Researcher: The target is a Spx/MgsR family RNA polymerase-binding regulatory protein from Gammaproteobacteria, and the chain we have may be only one domain of it. The binder is a 72-residue minibinder. Here are the two starting sequences.
Target: MLLVYGISNCDTVAAARQWLQERGIAHEFHDLRKEHVDAHTIERWLEELGRERLINKSSATWRTLDRTQREQVDQGNPVPVILANPTLIRRPVLVGDDLLHSGFSKADYENLFPRT
Starting binder: PSPEREAAMERRLRELEAFAERYEMPPIASKLLHNRQKWRFRESGDADAAYRETMESMERFARRLMLARARQ

Predicted complex (target, then binder):
């Protein structure tokens, strides 16, 4: 089962879900604001995706952080800041049996889901 | 992890890279599986078990890729 983590009113998440639906790829949606994503899961995502892929510094959420929080993300352990501010996560996050990916582009998804 | 365990992990990572190159896997897919190998190793400390699980995933992906290419 493919899981899609995101925010329900996010245009990029909607575009990703539409792409999956058009290809007949079933998935479950998990809202990052409503469903607790624990510290172990964030640690796994950081390790597998990398800090630069997972953390969206172009987000409005990033601009709301104070200097101490930004320094913690850049120079320390980002996990507590991400847990408290889940909209820092570059959305959607795809989680499947052989898959972990953050963000959406048609080119990336074509490569992740080869047509059979 | 000990130097011996790190060396074992590095050997296994090189084997995964060779597989990805042989099957011309898209860089995004091969990087995903490479990083998954590293995470599995960090979690278990067992490079051989991490390798087996990751190689099974790579083989499944390669099979889908070959089927997709055959339909072109």
């Amino acid at each position: 089962m493919l899981l899609v983590y995101g925010i329900s009113n996010c245009d990029t998440v909607a575009a990703a879900r539409q792409w999956l639906q058009e290809r007949g790829i079933a998935h479950e949606f998990h809202d990052l604001r409503k469903e607790h994503v624990d510290a172990h899961t964030i640690e796994r995502w950081l390790e597998e995706l990398g800090r630069e892929r997972l953390i969206n510094k172009s987000s409005a959420t990033w601009r709301t952080l104070d200097r101490t929080q930004r320094e913690q993300v850049d120079q320390g352990n980002p996990v507590p800041v991400i847990l408290a501010n889940p909209t820092l996560i570059r959305r959607p996050v795809l989680v499947g049996d052989d898959l972990l990916h953050s963000g959406f582009s048609k080119a990336d998804y074509e490569n992740l889901f080869p047509r059979t | 992890p000990s130097p011996e365990r790190e060396a074992a992990m590095e050997r296994r990572l090189r084997e995964l890279e060779a597989f990805a190159e042989r099957y011309e896997m898209p860089p995004i897919a091969s990087k995903l599986l490479h990083n998954r190998q590293k995470w599995r190793f960090r979690e278990s400390g067992d490079a051989d078990a991490a390798y087996r699980e990751t190689m099974e995933s790579m083989e499944r992906f390669a099979r889908r890729l070959m089927l997709a290419r055959a339909r072109q």
Which part of the target are we looking at, and what kind of evidence do we have?

Modeller: The site mixes charge and grease. One target helix offers H40, R44, E47 and E48. A strand brings L99, L100 and H101, with the acidic loop residues D97 and D98 just before it. A second helix adds D108, N111 and L112, and the chain runs on through P114, R115 and T116. As for evidence, nobody has measured binding here: the structures and the effects of every substitution come from a structure prediction model. For the starting binder, that model doesn't settle on any one way of docking, so it gives us no contacts to trust.

Researcher: Start with P26, in the loop before the binder's second helix. Is binding better after P26->A, or not?

Modeller: Not. P26->A is predicted to be worse, so the starting design stays the running best. Alanine is smaller and lets the loop flex more than proline does, which may matter. With no reliable docking before or after, though, the contacts can't tell us why.

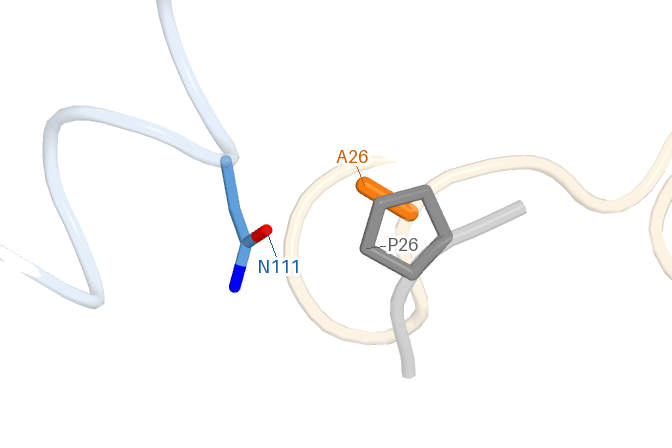
P26->A in close-up, with the old side chain in gray, the new one in orange and the target's N111 in blue. Only one of the repeated predictions is pictured each time, with dashes for its possible hydrogen bonds; only those that persist from model to model count as bonds in the text.

Researcher: Now a triple mutant: P26->A again, with E43->Y in helix 2 and R60->L in helix 3. Would it outcompete the running best for the target?

Modeller: No, plausibly it would lose; the model ranks the triple mutant worse. The running best is unchanged. Two charged side chains give way to an aromatic and a greasy one, but neither version docks reliably, and the three effects can't be separated. P26->A does recur here after being predicted worse alone.

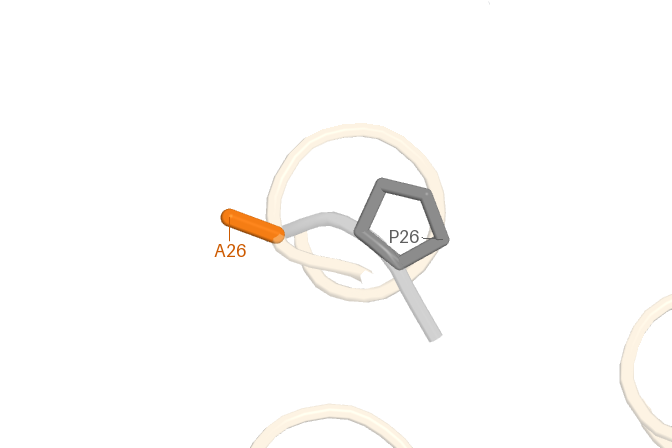
P26->A in the triple mutant, with the old binder laid onto the new pose; no target residue is close enough to be drawn.

Researcher: Another triple: P26->T in the loop, I28->F at the start of helix 2 and L65->F in helix 3. Does it cost us anything in binding to the target?

Modeller: Yes, the model expects P26->T, I28->F and L65->F together to lose binding, and they are not kept. Two of these substitutions swap a greasy side chain for a bulkier aromatic one. Whether that bulk is the problem is open, because there is still no dependable interface to inspect and no single substitution can be blamed.

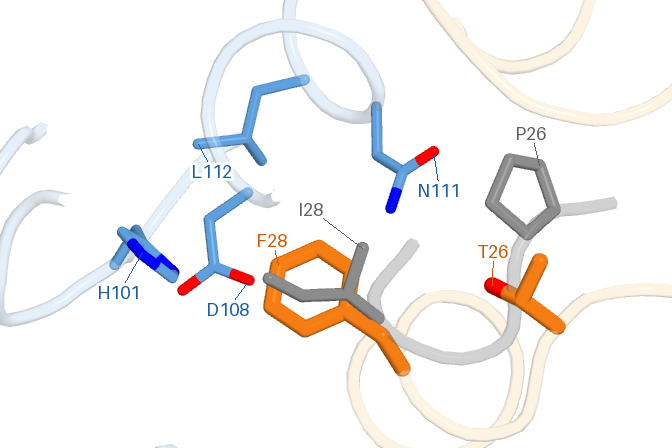
I28->F and P26->T, with the target's H101, D108, N111 and L112.

Researcher: R71 is near the end of helix 3. Does the R71->Q variant represent an improvement in binding to the target?

Modeller: No; predicted binding is neither better nor worse with R71->Q, and the running best stays as it is. Glutamine gives up arginine's positive charge but stays polar. In this background the loss doesn't register, and without a settled docking we can't say what R71 was doing.

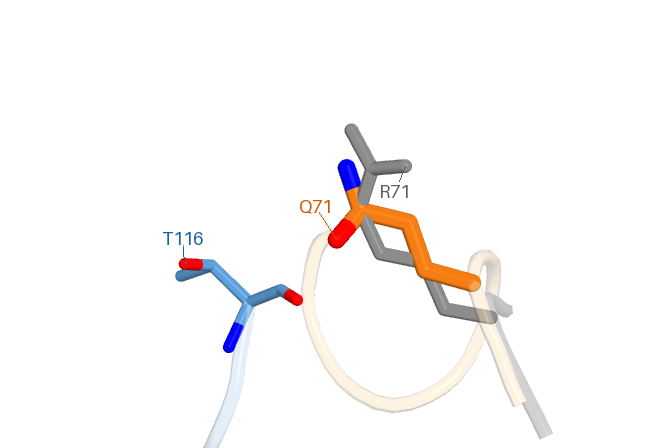
R71->Q, with the target's T116.

Researcher: S57 is also in helix 3. Could S57->W cost the binder some of its grip on the target?

Modeller: Yes, the predicted grip loosens with S57->W, and serine stays. This trades one of the smallest polar side chains for the largest aromatic one. Crowding is a reasonable guess, but the contacts are too uncertain to confirm it.

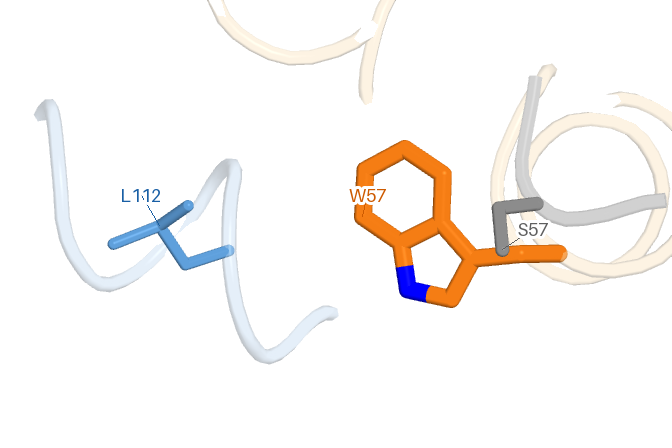
S57->W, with the old binder laid onto the new pose and the target's L112 shown.

Researcher: Further along helix 3 is A68. Is binding better after A68->Q, or not?

Modeller: Not. A68->Q is predicted to be worse, and alanine is retained. Glutamine is longer and polar where alanine is small and mildly greasy. Either difference could matter, though the model gives no reliable contact to decide between them.

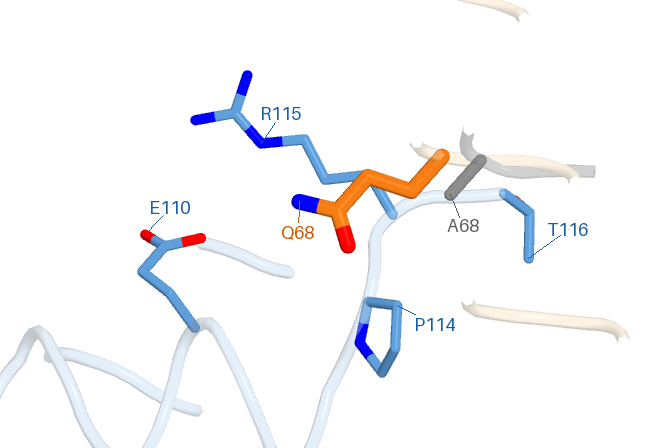
A68->Q, with the target's E110, P114, R115 and T116.

Researcher: Back to helix 2. Would the L33->F variant outcompete the running best for the target?

Modeller: Yes, plausibly it would, and by a large predicted margin. L33->F is carried forward. The model now docks the binder in a consistent place, yet F33 itself only grazes the target's D98. So slight a contact doesn't account for so large a gain, and the cause stays unexplained.

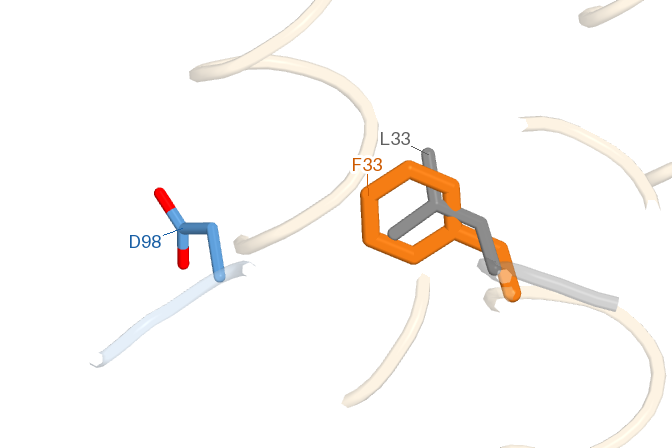
L33->F, with the target's D98.

Researcher: With F33 in place, consider W39, also in helix 2. Does W39->R cost us anything in binding to the target?

Modeller: Yes, W39->R loses a lot of predicted binding, so W39 stays. The tryptophan lies against H40, E43, R44, E47 and E48 of the target. The arginine keeps to R44, E47 and E48 and forms a salt bridge with E48, but it gives up H40 and E43 and puts a positive charge near R44. The binder's own E43 also loses its hydrogen bond to the target's H40. Here the new salt bridge apparently doesn't repay what the broad aromatic surface provided.

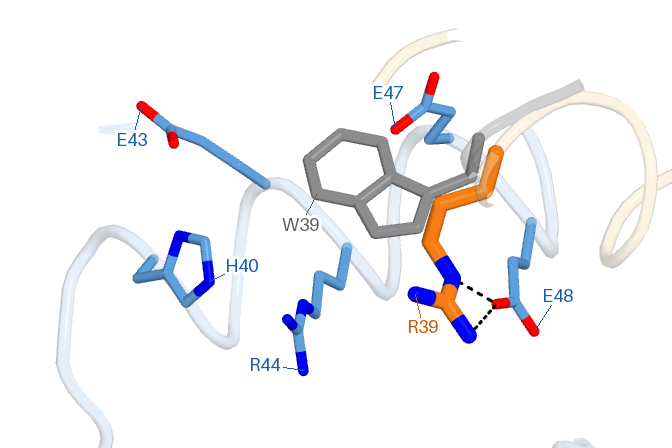
W39->R, with the target's H40, E43, R44, E47 and E48.

Researcher: What about the new phenylalanine? Does the F33->P variant represent an improvement in binding to the target?

Modeller: No, it's a regression, and a large one by the model's reckoning. F33->P is dropped. The light touch on D98 goes, and so does any dependable docking. Proline fits poorly inside a helix, so the likely harm is to helix 2 itself more than to that one small contact.

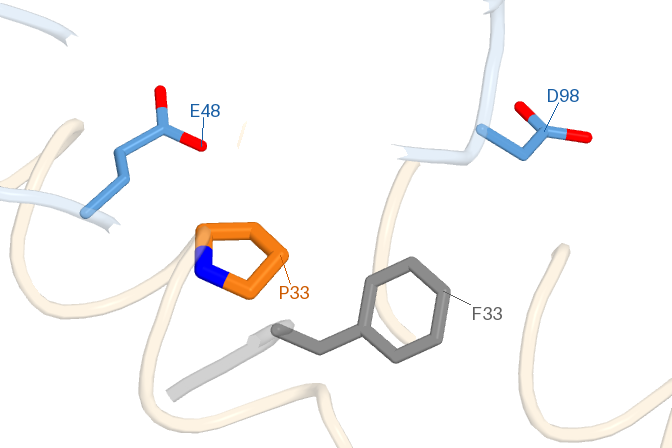
F33->P, with the variant laid onto the earlier design's pose and the target's E48 and D98 shown.

Researcher: Next come three together: R12->N and E15->R in helix 1, and A29->Y in helix 2. Could they cost the binder some of its grip on the target?

Modeller: Yes, the predicted grip loosens badly with R12->N, E15->R and A29->Y, and none is kept. The helix 1 positions have no lasting contact with the target before or after. Y29 does gain one, against L112. Meanwhile I28 loses L112, S57 loses D98 and F61 loses P114. The bulky tyrosine may be displacing its neighbors, but the combination doesn't isolate it.

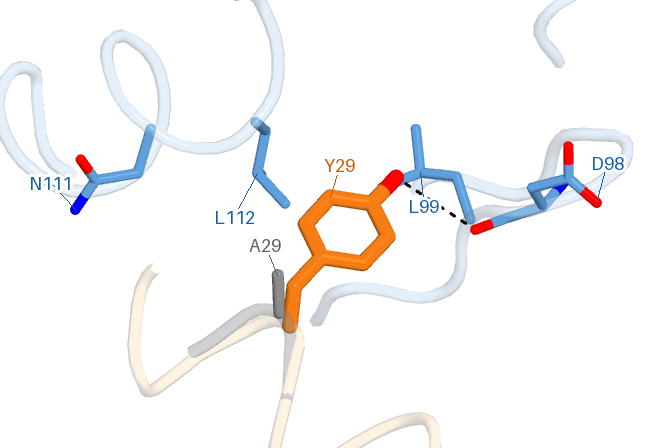
A29->Y, with the target's D98, L99, N111 and L112.

Researcher: F61, in helix 3, is already aromatic. Is binding better after F61->W, or not?

Modeller: Not. It's predicted to be much worse, and F61 remains. Both side chains rest against the target's L112 and P114, so the local contacts look alike. What disappears is S57's contact with D98. Tryptophan's extra size may disturb the fit nearby, but the contacts only partly explain so large a drop.

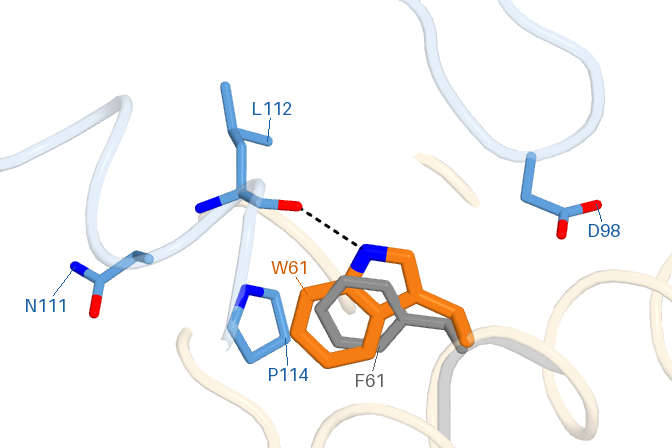
F61->W, with the target's D98, N111, L112 and P114.

Researcher: And I28, at the start of helix 2? Would the I28->A variant outcompete the running best for the target?

Modeller: No, plausibly it would lose, and heavily. The model favors keeping I28. Isoleucine sits against H101, D108 and L112 of the target; with alanine, the model no longer finds a docking it trusts. Alanine is probably too small to fill the space isoleucine covers.

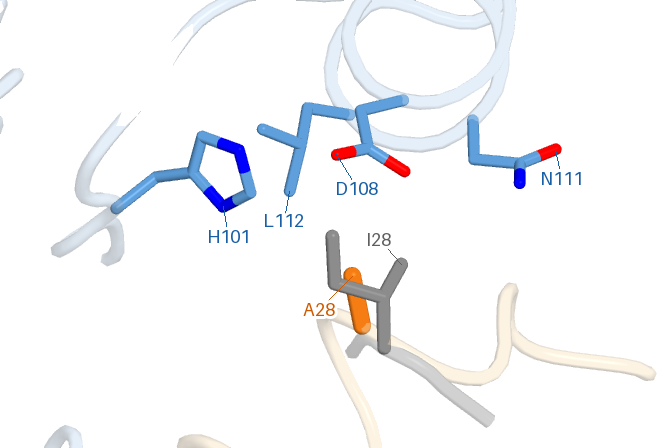
I28->A, with the target's H101, D108, N111 and L112.

Researcher: Return to S57, this time with a smaller ring than tryptophan's. Does S57->H cost us anything in binding to the target?

Modeller: Yes, S57->H gives up a great deal of predicted binding, and serine stays again. That is surprising from the local view. Serine hydrogen-bonds to D98; histidine keeps that bond and adds contact with D97, while the binder's R64 gains a salt bridge with D98. The visible cost is elsewhere: R36 loses both its packing and its salt bridge with the target's E48. Histidine's extra bulk may shift the binder, though that is only an inference.

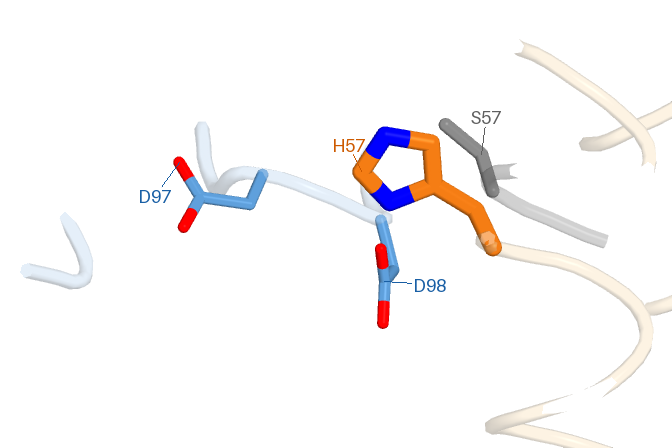
S57->H, with the target's D97 and D98.

Researcher: E53 is near the start of helix 3. Does the E53->R variant represent an improvement in binding to the target?

Modeller: Yes, an improvement by the model's ranking, and E53->R joins the running best. Neither glutamate nor arginine makes a lasting contact with the target, so the interface doesn't explain the gain. The substitution reverses a charge, but how that helps is unclear.

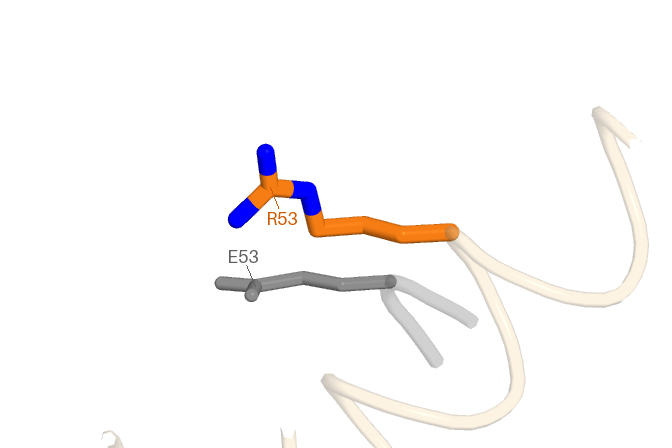
E53->R; no target residue is close enough to be drawn.

Researcher: Now three in helix 2: A29->M, Q37->T and W39->R, the last seen before on its own. Could they cost the binder some of its grip on the target?

Modeller: No, the predicted grip tightens with A29->M, Q37->T and W39->R, and all three are carried forward. M29 gains contact with the target's L99, a sensible match of greasy side chains, while T37 stays clear of the target. R39 again swaps tryptophan's reach to H40 for a salt bridge with E48, and still sits near R44. Elsewhere, R36 moves away from R44 but drops a hydrogen bond to the backbone of D97, and F61 loses L112. W39->R was predicted far worse alone in an earlier background, so its effect appears to depend on context. We can't say which companion or background change makes the difference.

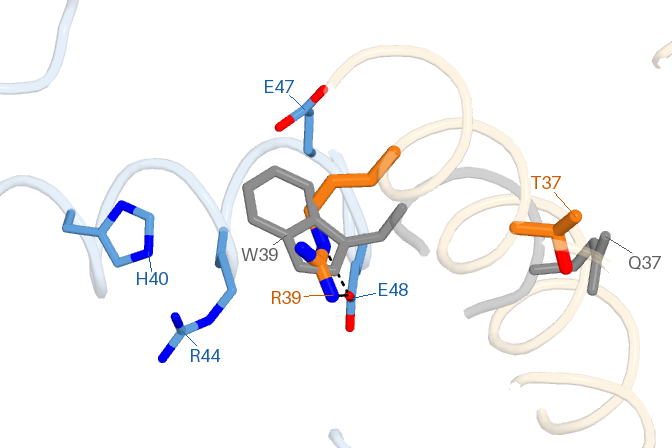
W39->R and Q37->T, with the target's H40, R44, E47 and E48.

Researcher: Staying with this new background, take three in helix 3: R60->D, A68->P and R71->Q. Is binding better after them, or not?

Modeller: Not. The R60->D, A68->P and R71->Q mutant is predicted to be far worse, and none is kept. Before the change, R60 forms a salt bridge with D98, A68 rests against P114 and R115, and R71 both touches T116 and hydrogen-bonds to its backbone. Afterwards no trustworthy docking remains. Aspartate facing D98 would set acid against acid, and proline is a poor fit in a helix, but the shares of blame can't be divided. R71->Q was neutral earlier, in a background with no settled interface to lose.

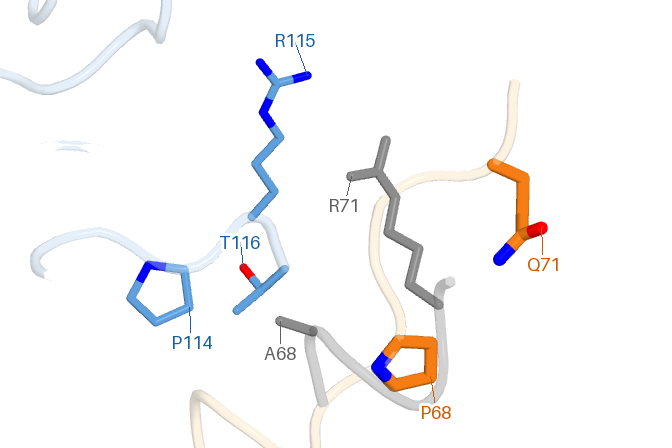
A68->P and R71->Q, with the variant laid onto the earlier design's pose and the target's P114, R115 and T116 shown.

Researcher: R5 is in helix 1. Would the R5->Q variant outcompete the running best for the target?

Modeller: Plausibly not; the model has them evenly matched, so R5->Q isn't adopted. Neither side chain has a lasting contact with the target. R39 no longer sits close to the target's R44, yet easing that like-charge approach brings no visible gain. Position 5 seems tolerant of losing its charge.

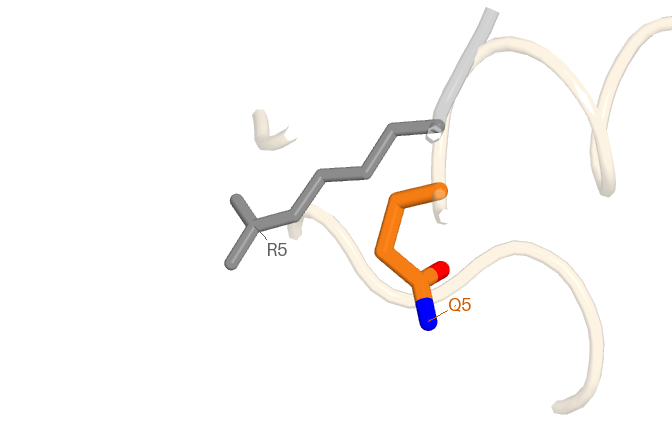
R5->Q; no target residue is close enough to be drawn.

Researcher: Consider M29 again. Does M29->Y cost us anything in binding to the target?

Modeller: Yes, a large share of predicted binding is lost with M29->Y, and methionine stays. On paper tyrosine does more: it keeps L99, adds L112 and hydrogen-bonds to L112's backbone. The one listed loss is A68's contact with R115. Tyrosine's rigid ring may fit less well than flexible methionine, but the contacts alone don't explain the size of the drop.

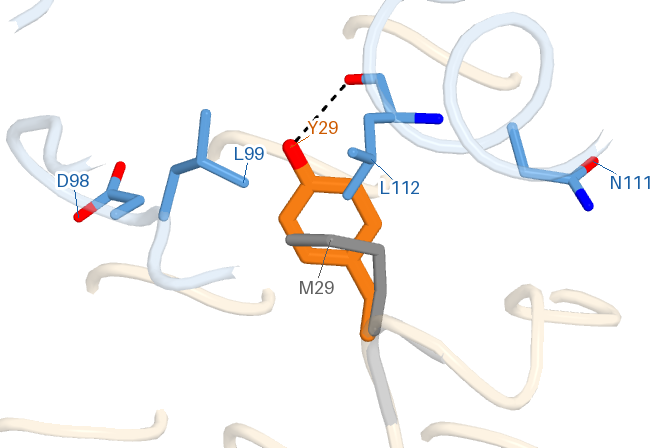
M29->Y, with the target's D98, L99, N111 and L112.

Researcher: One more combination: P26->M, F33->H and E43->S. Does this variant represent an improvement in binding to the target?

Modeller: No, a regression, and a large one in the predictions. P26->M, F33->H and E43->S are all rejected. P26 rests against the target's N111, while F33 and E43 only brush D98 and H40. With all three replaced, no dependable docking survives. Direct contacts this modest hardly explain the collapse, and the combination hides which change matters most.

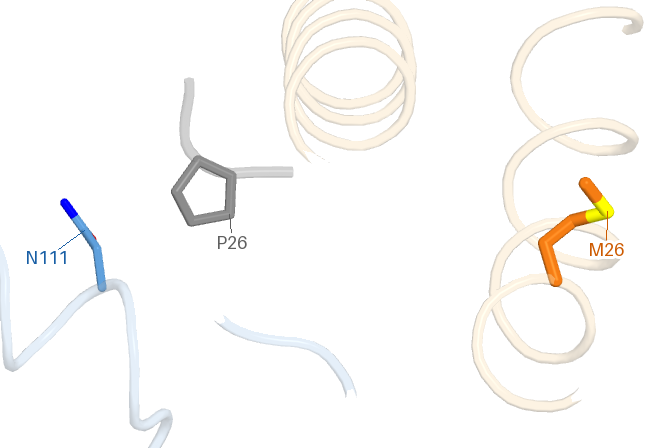
P26->M, with the variant laid onto the earlier design's pose and the target's N111 shown.

Researcher: So which design stands as the overall best?

Modeller: The one carrying A29->M, L33->F, Q37->T, W39->R and E53->R. It is predicted to be far better than the start, with a docking the model is confident in.
Final binder: PSPEREAAMERRLRELEAFAERYEMPPIMSKLFHNRTKRRFRESGDADAAYRRTMESMERFARRLMLARARQ

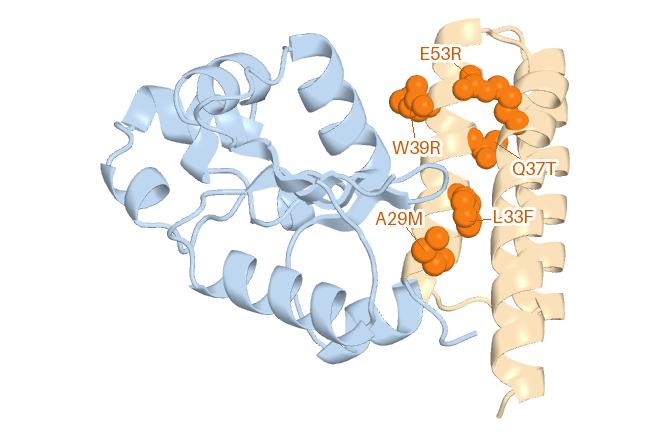
The whole final complex, with the target in pale blue, the binder in pale orange and the side chains that differ from the start as orange spheres.

Researcher: What, then, does this target want from a binder?

Modeller: The predictions favor three kinds of match. First, greasy side chains of the right size. I28 covers H101, D108 and L112, and shrinking it to alanine is predicted to be very costly. M29 and L32 meet L99 and L100; at 29, methionine came in with a favorable combination, while tyrosine fares badly both in a group and alone. F61, L65 and A68 line P114, with A68 also reaching R115. F61 is better left as phenylalanine than enlarged to tryptophan, and A68->Q is predicted to be worse, although that was tested before any reliable docking existed.

Second, positive charge facing the acidic residues. R36 and R39 pair with E48, R42 with E47, and R60 with D98. Arginine at 39 needs care: it also lies near R44, and it looks poor or acceptable depending on its background. N35 adds a hydrogen bond to the backbone of E48, and R71 does the same at T116. N35, R36 and R42 were never varied, so their importance is inferred from the modelled contacts only.

Third, a small polar residue at 57. Serine bonds to D98, and both larger aromatic replacements are predicted to be worse.

Some positions matter without much contact. Phenylalanine at 33 is strongly favored over leucine and proline, and arginine at 53 over glutamate, for reasons the interface doesn't show. Proline at 26 is best kept: alanine alone is predicted to be worse, and every combination that replaces it also falls short. What to avoid, then, is proline within the helices, oversized rings at 29, 57 and 61, and, more tentatively, acid facing D98. A new contact is no guarantee either, since several variants here gain one and still lose predicted binding.